The starting design is a 63-residue helical minibinder that lays its first two helices across a sheet of its target, a ferroxidase from Exobasidiomycetes.

Target: MSAARLLPRLARPCTLGLRAPAARVALARAMPRAALAHASLPRRSEQLRLYSDHHREPEYVASKVSPEEYHAAADRALDALTDYLELLTEEHPGANMEREAEYSSGVLNLRLGDAGTYVINKQPPNQQIWLSSPTSGPKRFDYDGTHGIWFWSKEGQVTTLKELLDTELSEVFATTVEVDLEGED

Starting binder: SQSELIDEMMEMIFDFSDDGEDQRELSRVMQEILENNRGSGNFEEGLEAFRRAAREIRERRRQ

Modelled complex:
């Protein structure tokens, strides 16, 4: 009764075990010393100003996508978020078991008892996700299809849906919260 | 439907004020209306309750 289902041994994965090139090619002859001595560097205060002007500002752009792509992206985000929040509220149900997440008909309700209720819904005509926060009020998030990101901006400041929820829910739950909008279950 | 009620209330919040305190207060009113209408509410009754709350906030600001 030994049904030996022998697997073929011909499928060898290509090893990525390319050895790192020997460090012997690291000739430190990148520049003549005379060229360095003649290089002109900007003043330190100018460098600091230029450095600060380009520091840490991601730029998201609202994409116009097909309705099918919009729904796929929005449903992925809300389905993943719902799954995460269901686990979060099961683990941290509140003193009276009042916390719950419910997703129905494109509307996500996150009920947090005395902290209030988050309402998050699809807005297909605008290709947006709308959010009502009991803490920070309403937001309209646009979709950047290139970065795969839901973002909101006001007066030159940019916030992602993930950043807003991570920040606000960490305060409500008094622990680090990192929501999942990707849904790789 | 709840989705239509939410859309109407959210649009009124955005149109009412850019003041964060007003928006937070109206958002809490919306949340209370949605909780009261959880599976058994009336669209017209919910929307009228929201309009009444918005009028009350506007009246306070005039004082």
């Amino acid at each position: 009764m030994s049904a030996a289902r022998l697997l073929p041994r011909l499928a060898r994965p290509c090893t990525l075990g390319l050895r790192a090139p020997a460090a012997r090619v690291a000739l430190a002859r990148a520049m003549p010393r005379a060229a360095l001595a003649h290089a002109s560097l900007p003043r330190r205060s100018e460098q600091l100003r230029l450095y600060s002007d380009h520091h840490r500002e991601p730029e998201y752009v609202a994409s116009k996508v097909s309705p099918e792509e919009y729904h796929a992206a929005a449903d992925r985000a809300l389905d993943a978020l719902t799954d995460y929040l269901e686990l979060l509220t099961e683990e941290h149900p509140g003193a009276n078991m009042e916390r719950e997440a419910e997703y129905s008909s494109g509307v996500l309700n996150l009920r947090l008892g005395d902290a209030g209720t988050y309402v998050i819904n699809k807005q297909p005509p605008n290709q947006q996700i709308w959010l009502s926060s009991p803490t920070s009020g309403p937001k309209r998030f646009d979709y950047d299809g290139t970065h795969g990101i839901w973002f909101w901006s006001k007066e030159g400041q940019v916030t992602t849906l993930k950043e807003l929820l991570d920040t606000e829910l960490s305060e409500v739950f008094a622990t680090t919260v990192e929501v999942d909008l990707e849904g790789e279950d | 439907s709840q989705s239509e009620l939410i859309d109407e209330m959210m649009e009124m919040i955005f149109d009412f004020s850019d003041d964060g305190e007003d928006q937070r207060e109206l958002s809490r009113v919306m949340q209370e209306i949605l909780e009261n209408n959880r599976g058994s509410g009336n669209f017209e009754e919910g929307l009228e309750a929201f309009r009444r709350a918005a009028r009350e906030i506007r009246e306070r600001r005039r004082q």

On the binder's first helix, Ile6 rests on the target's Val107 and Val119, while Met10 and Phe14 cover a patch spanning target Trp130, Pro138 and Arg140. Further along, binder Gln31 hydrogen-bonds to target Thr117 and Ser132, and binder Glu35 and Arg38 form salt bridges. Plausible as they may look, all structures and binding effects here are computed, not measured.

Each step makes replacements in the binder, starting from the running best.

Q: What do S3Q, Q31R and R51K do to the starting design?

A: Computed binding goes down. Gln31 bonded to the target's Ser132 and Thr117 backbone, whereas Ser3 only grazed target Val107 and Arg51 had no steady partner. The variant has no reliable placement, so its contacts cannot explain the drop.

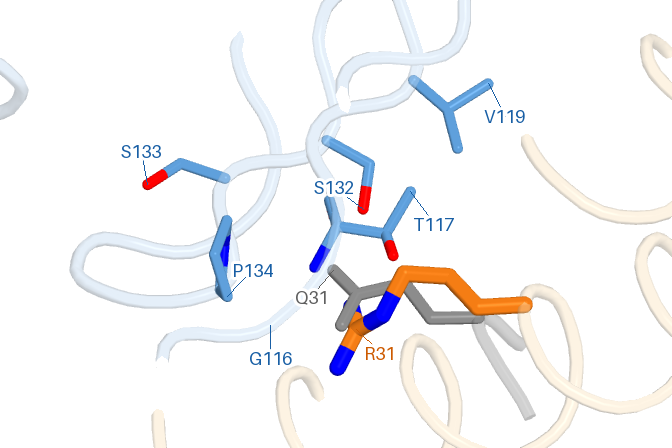
Q31R near target Thr117 and Ser132, with the old side chain gray, the new one orange and target residues blue. Each close-up shows one of several predicted models, with close polar atoms joined by dashes; some don't hold up in repeat predictions, and the text doesn't count them.

Q: How does F14M with L34K fare?

A: The modelled interaction gets weaker, and the pose is uncertain. Phe14 lay against target Pro138, Lys139 and Arg140, and Leu34 brushed target Val119. Losing a flat ring could hurt, as could putting a charge beside valine.

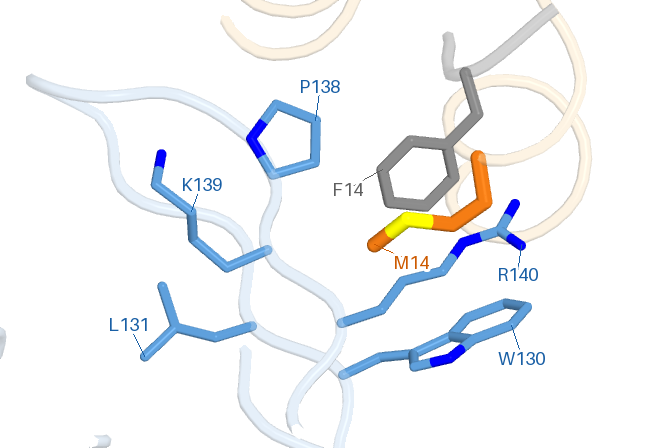
F14M beside target Trp130, Pro138, Lys139 and Arg140.

Q: What follows from M10I and Q23F?

A: Computed binding falls, with no dependable pose. Met10 nestled among target Trp130, Leu131, Ser132 and Pro138, and Gln23 also touched Pro138. Isoleucine branches near the backbone and may fit poorly, though the ring at 23 could equally be responsible.

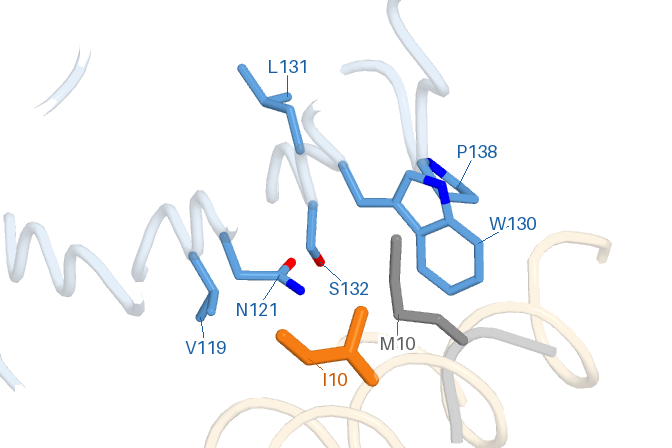
M10I among target Trp130, Leu131, Ser132 and Pro138.

Q: What about F14Y with L34F?

A: This pair weakens the modelled interaction. Tyrosine adds a hydroxyl to the ring that met target Pro138, and phenylalanine adds bulk near target Val119. Either might be awkward, but the placement is too doubtful to tell.

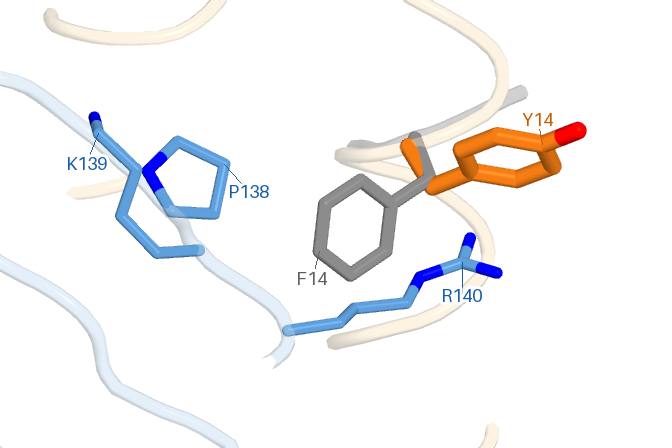
F14Y, laid onto the earlier design's pose, by target Pro138, Lys139 and Arg140.

Q: What happens with I6V, M10F and F14W?

A: Computed binding goes up, and all three enter the running best. Val6 keeps target Val107 and Val119 and adds Asn121. Phe10 holds target Trp130, Leu131 and Ser132 but leaves Pro138. Trp14 retains the old ring's partners and also reaches Trp130. Elsewhere, binder Arg24 loses target Thr135. Broader aromatic cover of this patch plausibly helps, though no replacement earns the credit alone.

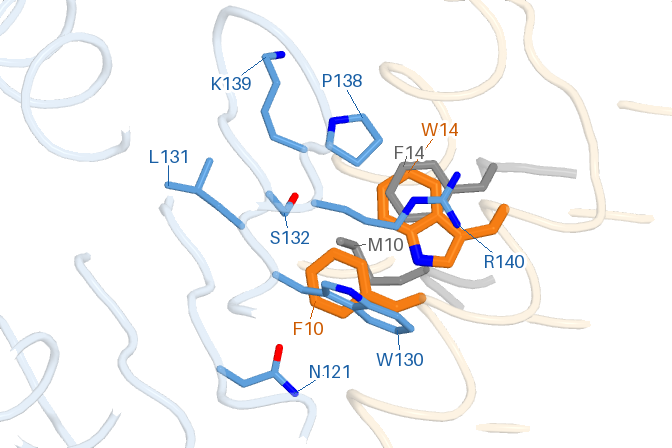
M10F and F14W against target Trp130, Ser132, Pro138 and Arg140.

Q: How do S27F and E35D affect the running best?

A: The modelled interaction gets much weaker, and no convincing pose emerges. Ser27 hydrogen-bonded to target Ser132, which a phenylalanine side chain cannot do. Glu35 paired with target Arg111, which the shorter aspartate may struggle to reach.

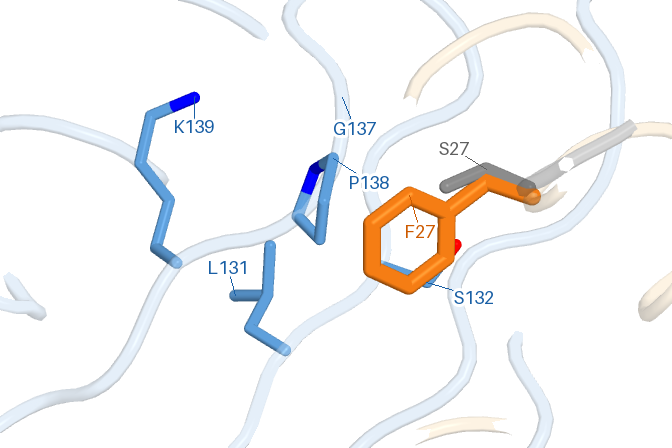
S27F, laid onto the earlier design's pose, near target Ser132 and Pro138.

Q: What comes of Q2Y and R24K?

A: The modelled interaction gets stronger, and both are carried forward. Gln2 only skimmed the target, but Tyr2 leans on Val107 and hydrogen-bonds to Asn109. Lys24 touches target Ser136 as arginine did, while binder Met30 slips off target Val119. Tyrosine's ring and hydroxyl suit that mixed nonpolar and polar spot and offer the likelier explanation.

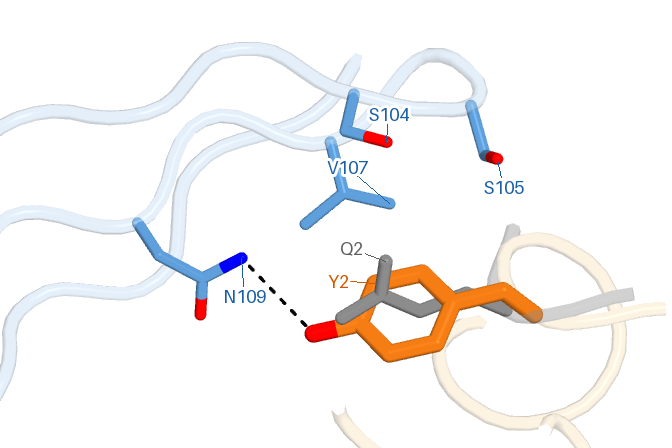
Q2Y beside target Val107 and Asn109.

Q: What is the effect of D7P with R38E?

A: Down goes computed binding. Asp7 hydrogen-bonded to target Asn121 and Gln123, which Pro7 scarcely meets, and proline tends to disrupt helices. Arg38 formed salt bridges with target Glu100 and Glu102, whereas Glu38, sharing their charge, finds no steady partner. New contacts from binder Phe10 to target Asn121 and binder Lys24 to target Gly137 apparently fail to compensate.

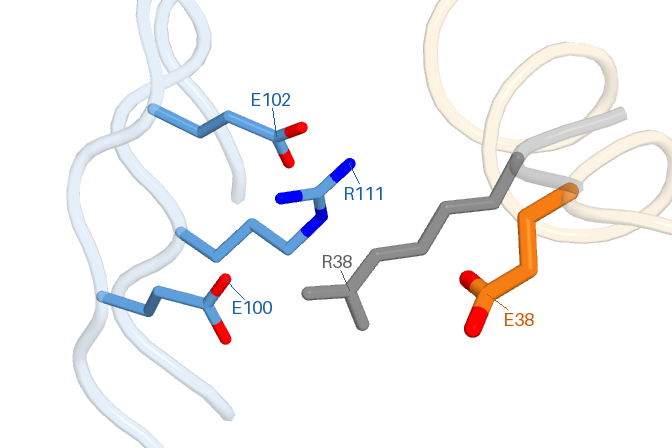
R38E near target Glu100, Glu102 and Arg111.

Q: Where do S3M, D7S and G41Y lead?

A: Computed binding stays about level, so the running best stands. Met3 extends beyond serine's light touch to lie on target Val107, Lys122 and Pro124. Ser7 preserves aspartate's hydrogen bonds, Tyr41 just grazes target Glu102, and binder Met30 regains target Val119. The added contacts bring no evident net benefit.

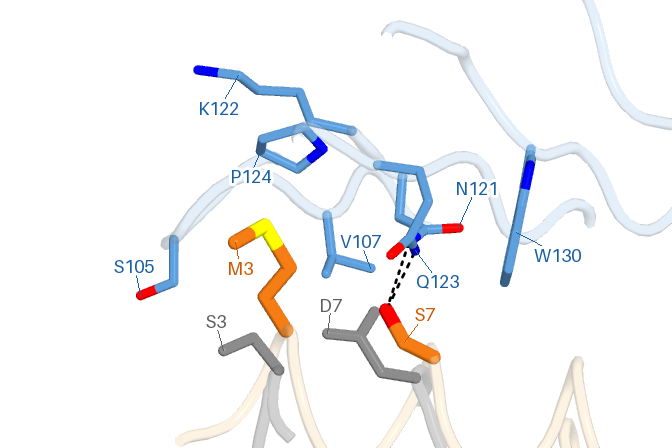
D7S and S3M near target Val107, Asn121, Gln123 and Pro124.

Q: How does the design respond to M30Q and L34A?

A: Computed binding drops sharply. Gln30, like methionine, only brushes target Ser132, but Ala34 loses the hold Leu34 had on target Val119. Binder Trp14 also parts from target Trp130, and binder Arg38 from target Glu100. Removing nonpolar bulk from the second helix may loosen the wider fit.

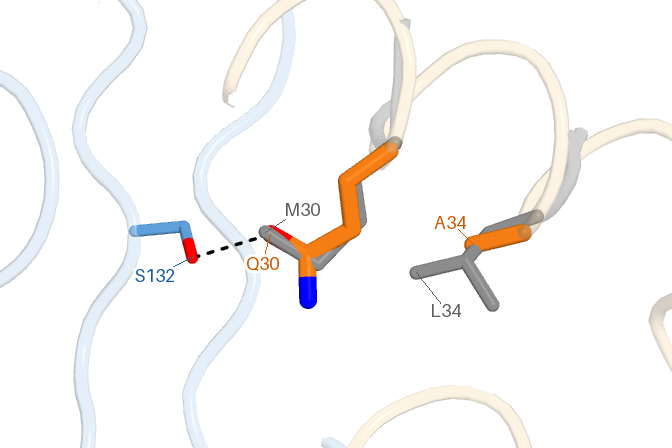
M30Q and L34A with target Ser132, the old binder laid onto the new pose.

Q: What do Y2I and K24G bring?

A: They make the modelled interaction far weaker. Ile2 touches target Ser105 but gives up tyrosine's contact with Val107 and its bond to Asn109. Gly24 loses target Ser136, and glycine may also destabilize the helix. Both could contribute.

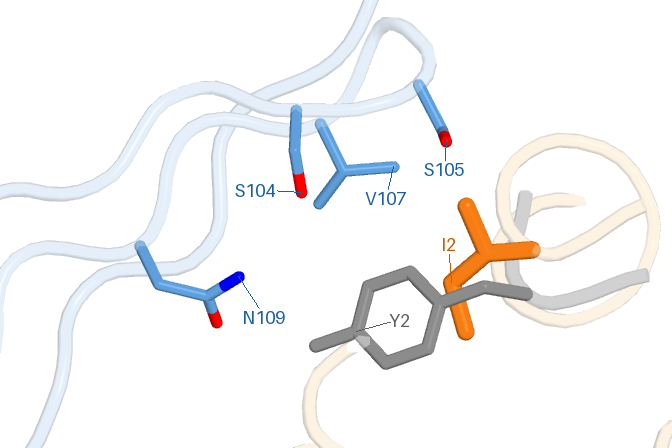
Y2I near target Ser105, Val107 and Asn109.

Q: What results from E11F and R38K?

A: Computed binding declines. Phe11 sits on target Trp130, as glutamate did. Lys38 remains near the like-charged target Arg111 but loses the salt bridges to target Glu100 and Glu102. Positive charge alone may be insufficient without arginine's reach and broad tip, although Phe11 is not ruled out.

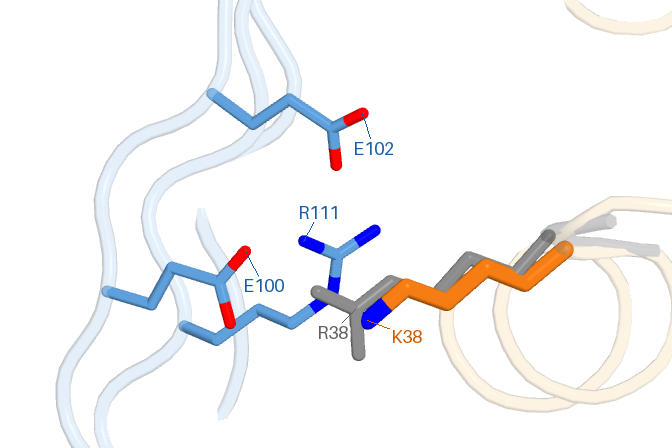
R38K among target Glu100, Glu102 and Arg111.

Q: How do G20D and S27D turn out?

A: The modelled interaction strengthens, giving a new running best. Where glycine had no steady contact, Asp20 forms a salt bridge with target Lys154. Asp27 keeps serine's hydrogen bond to target Ser132 and also presses against it and Pro138. Binder Gln31 regains its Ser132 bond but no longer packs against target Thr117, and binder Glu35 loses target Arg111. The new polar contacts seem to outweigh those losses.

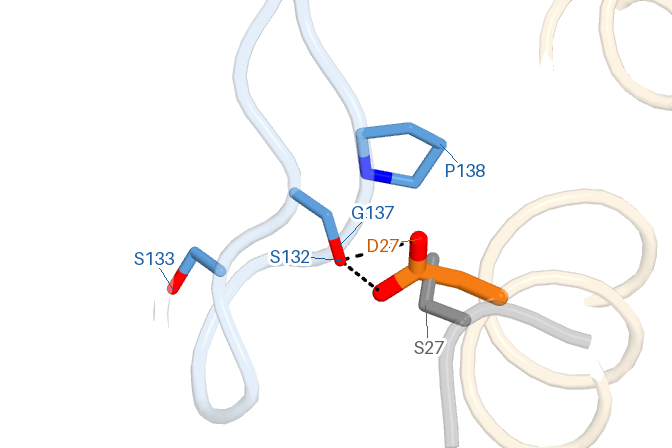
S27D beside target Ser132 and Pro138.

Q: What do S3M, D7S and Q31R do together?

A: Computed binding is essentially unchanged, and none is kept. Met3 lies on target Val107, while Ser7 bonds to target Gln123 but not Asn121. Arg31 keeps the bond to target Ser132, trades the Thr117 backbone for that of Ser133, and touches Pro134. Binder Glu35 recovers target Arg111, and binder Phe10 meets target Asn121. Arginine thus looks tolerable at 31 in this setting.

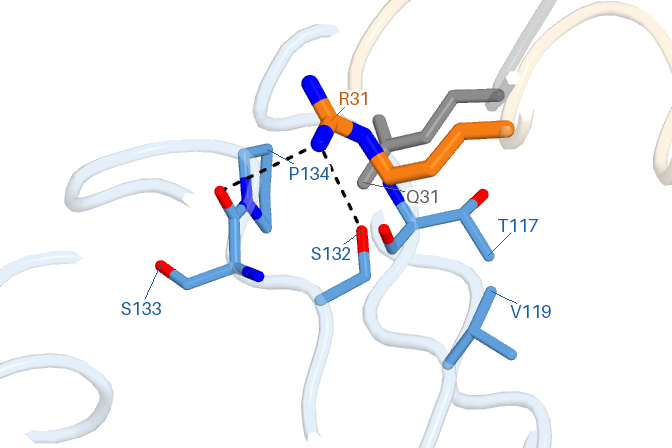
Q31R near target Thr117, Ser132, Ser133 and Pro134.

Q: What happens with I13M and Q31D?

A: The modelled interaction weakens greatly, leaving no trustworthy pose. Ile13 had only slight contact with target Pro138, while Gln31 bridged target Thr117 and Ser132. Aspartate is shorter, cannot ordinarily donate a side-chain hydrogen bond, and might repel binder Asp27, though Met13 could share the blame.

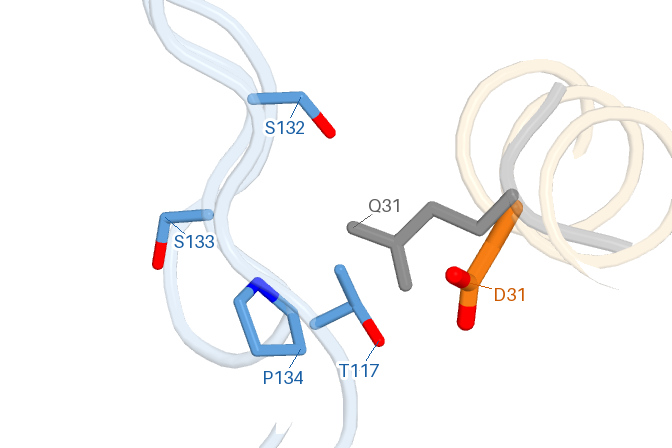
Q31D, laid onto the earlier design's pose, near target Thr117 and Ser132.

The best design overall carries Q2Y, I6V, M10F, F14W, G20D, R24K and S27D. Its computed binding is far stronger than the starting design's, and its interface is confidently predicted.

Final binder: SYSELVDEMFEMIWDFSDDDEDQKELDRVMQEILENNRGSGNFEEGLEAFRRAAREIRERRRQ

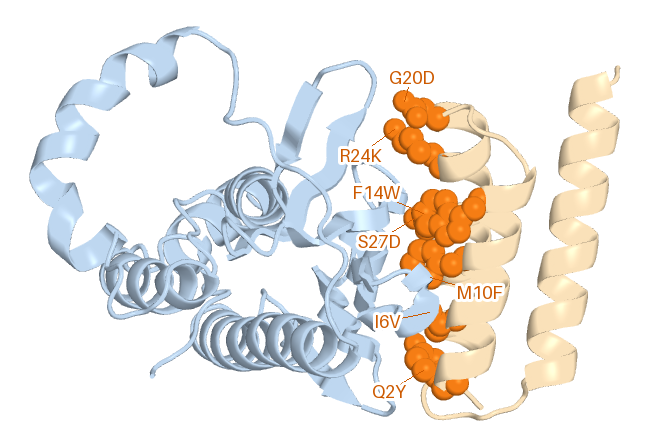
The whole final complex, with the target pale blue, the binder pale orange and side chains that differ from the start as orange spheres.

What this target wants must be inferred from replacements made in groups. On the binder's first helix, the predictions favor Phe10 and Trp14 as aromatic cover for the target's Trp130 and Pro138 patch, and Tyr2 as a ring with a hydroxyl for target Val107 and Asn109. Position 7 takes a small polar group, aspartate or serine, toward target Gln123.

On the second helix and the following loop, they favor Asp20 opposite target Lys154, Asp27 at target Ser132, and a longer hydrogen-bond donor, glutamine or perhaps arginine, at 31. Leu34 supplies nonpolar contact with target Val119, and Arg38 pairs with target Glu100.

Computed binding goes down in variants with proline at 7 or glycine at 24, isoleucine at 2 or 10, methionine or tyrosine at 14, phenylalanine at 27, aspartate at 31, lysine, phenylalanine or alanine at 34, and glutamate or lysine at 38. These are the choices the predictions suggest avoiding, though none is tested alone.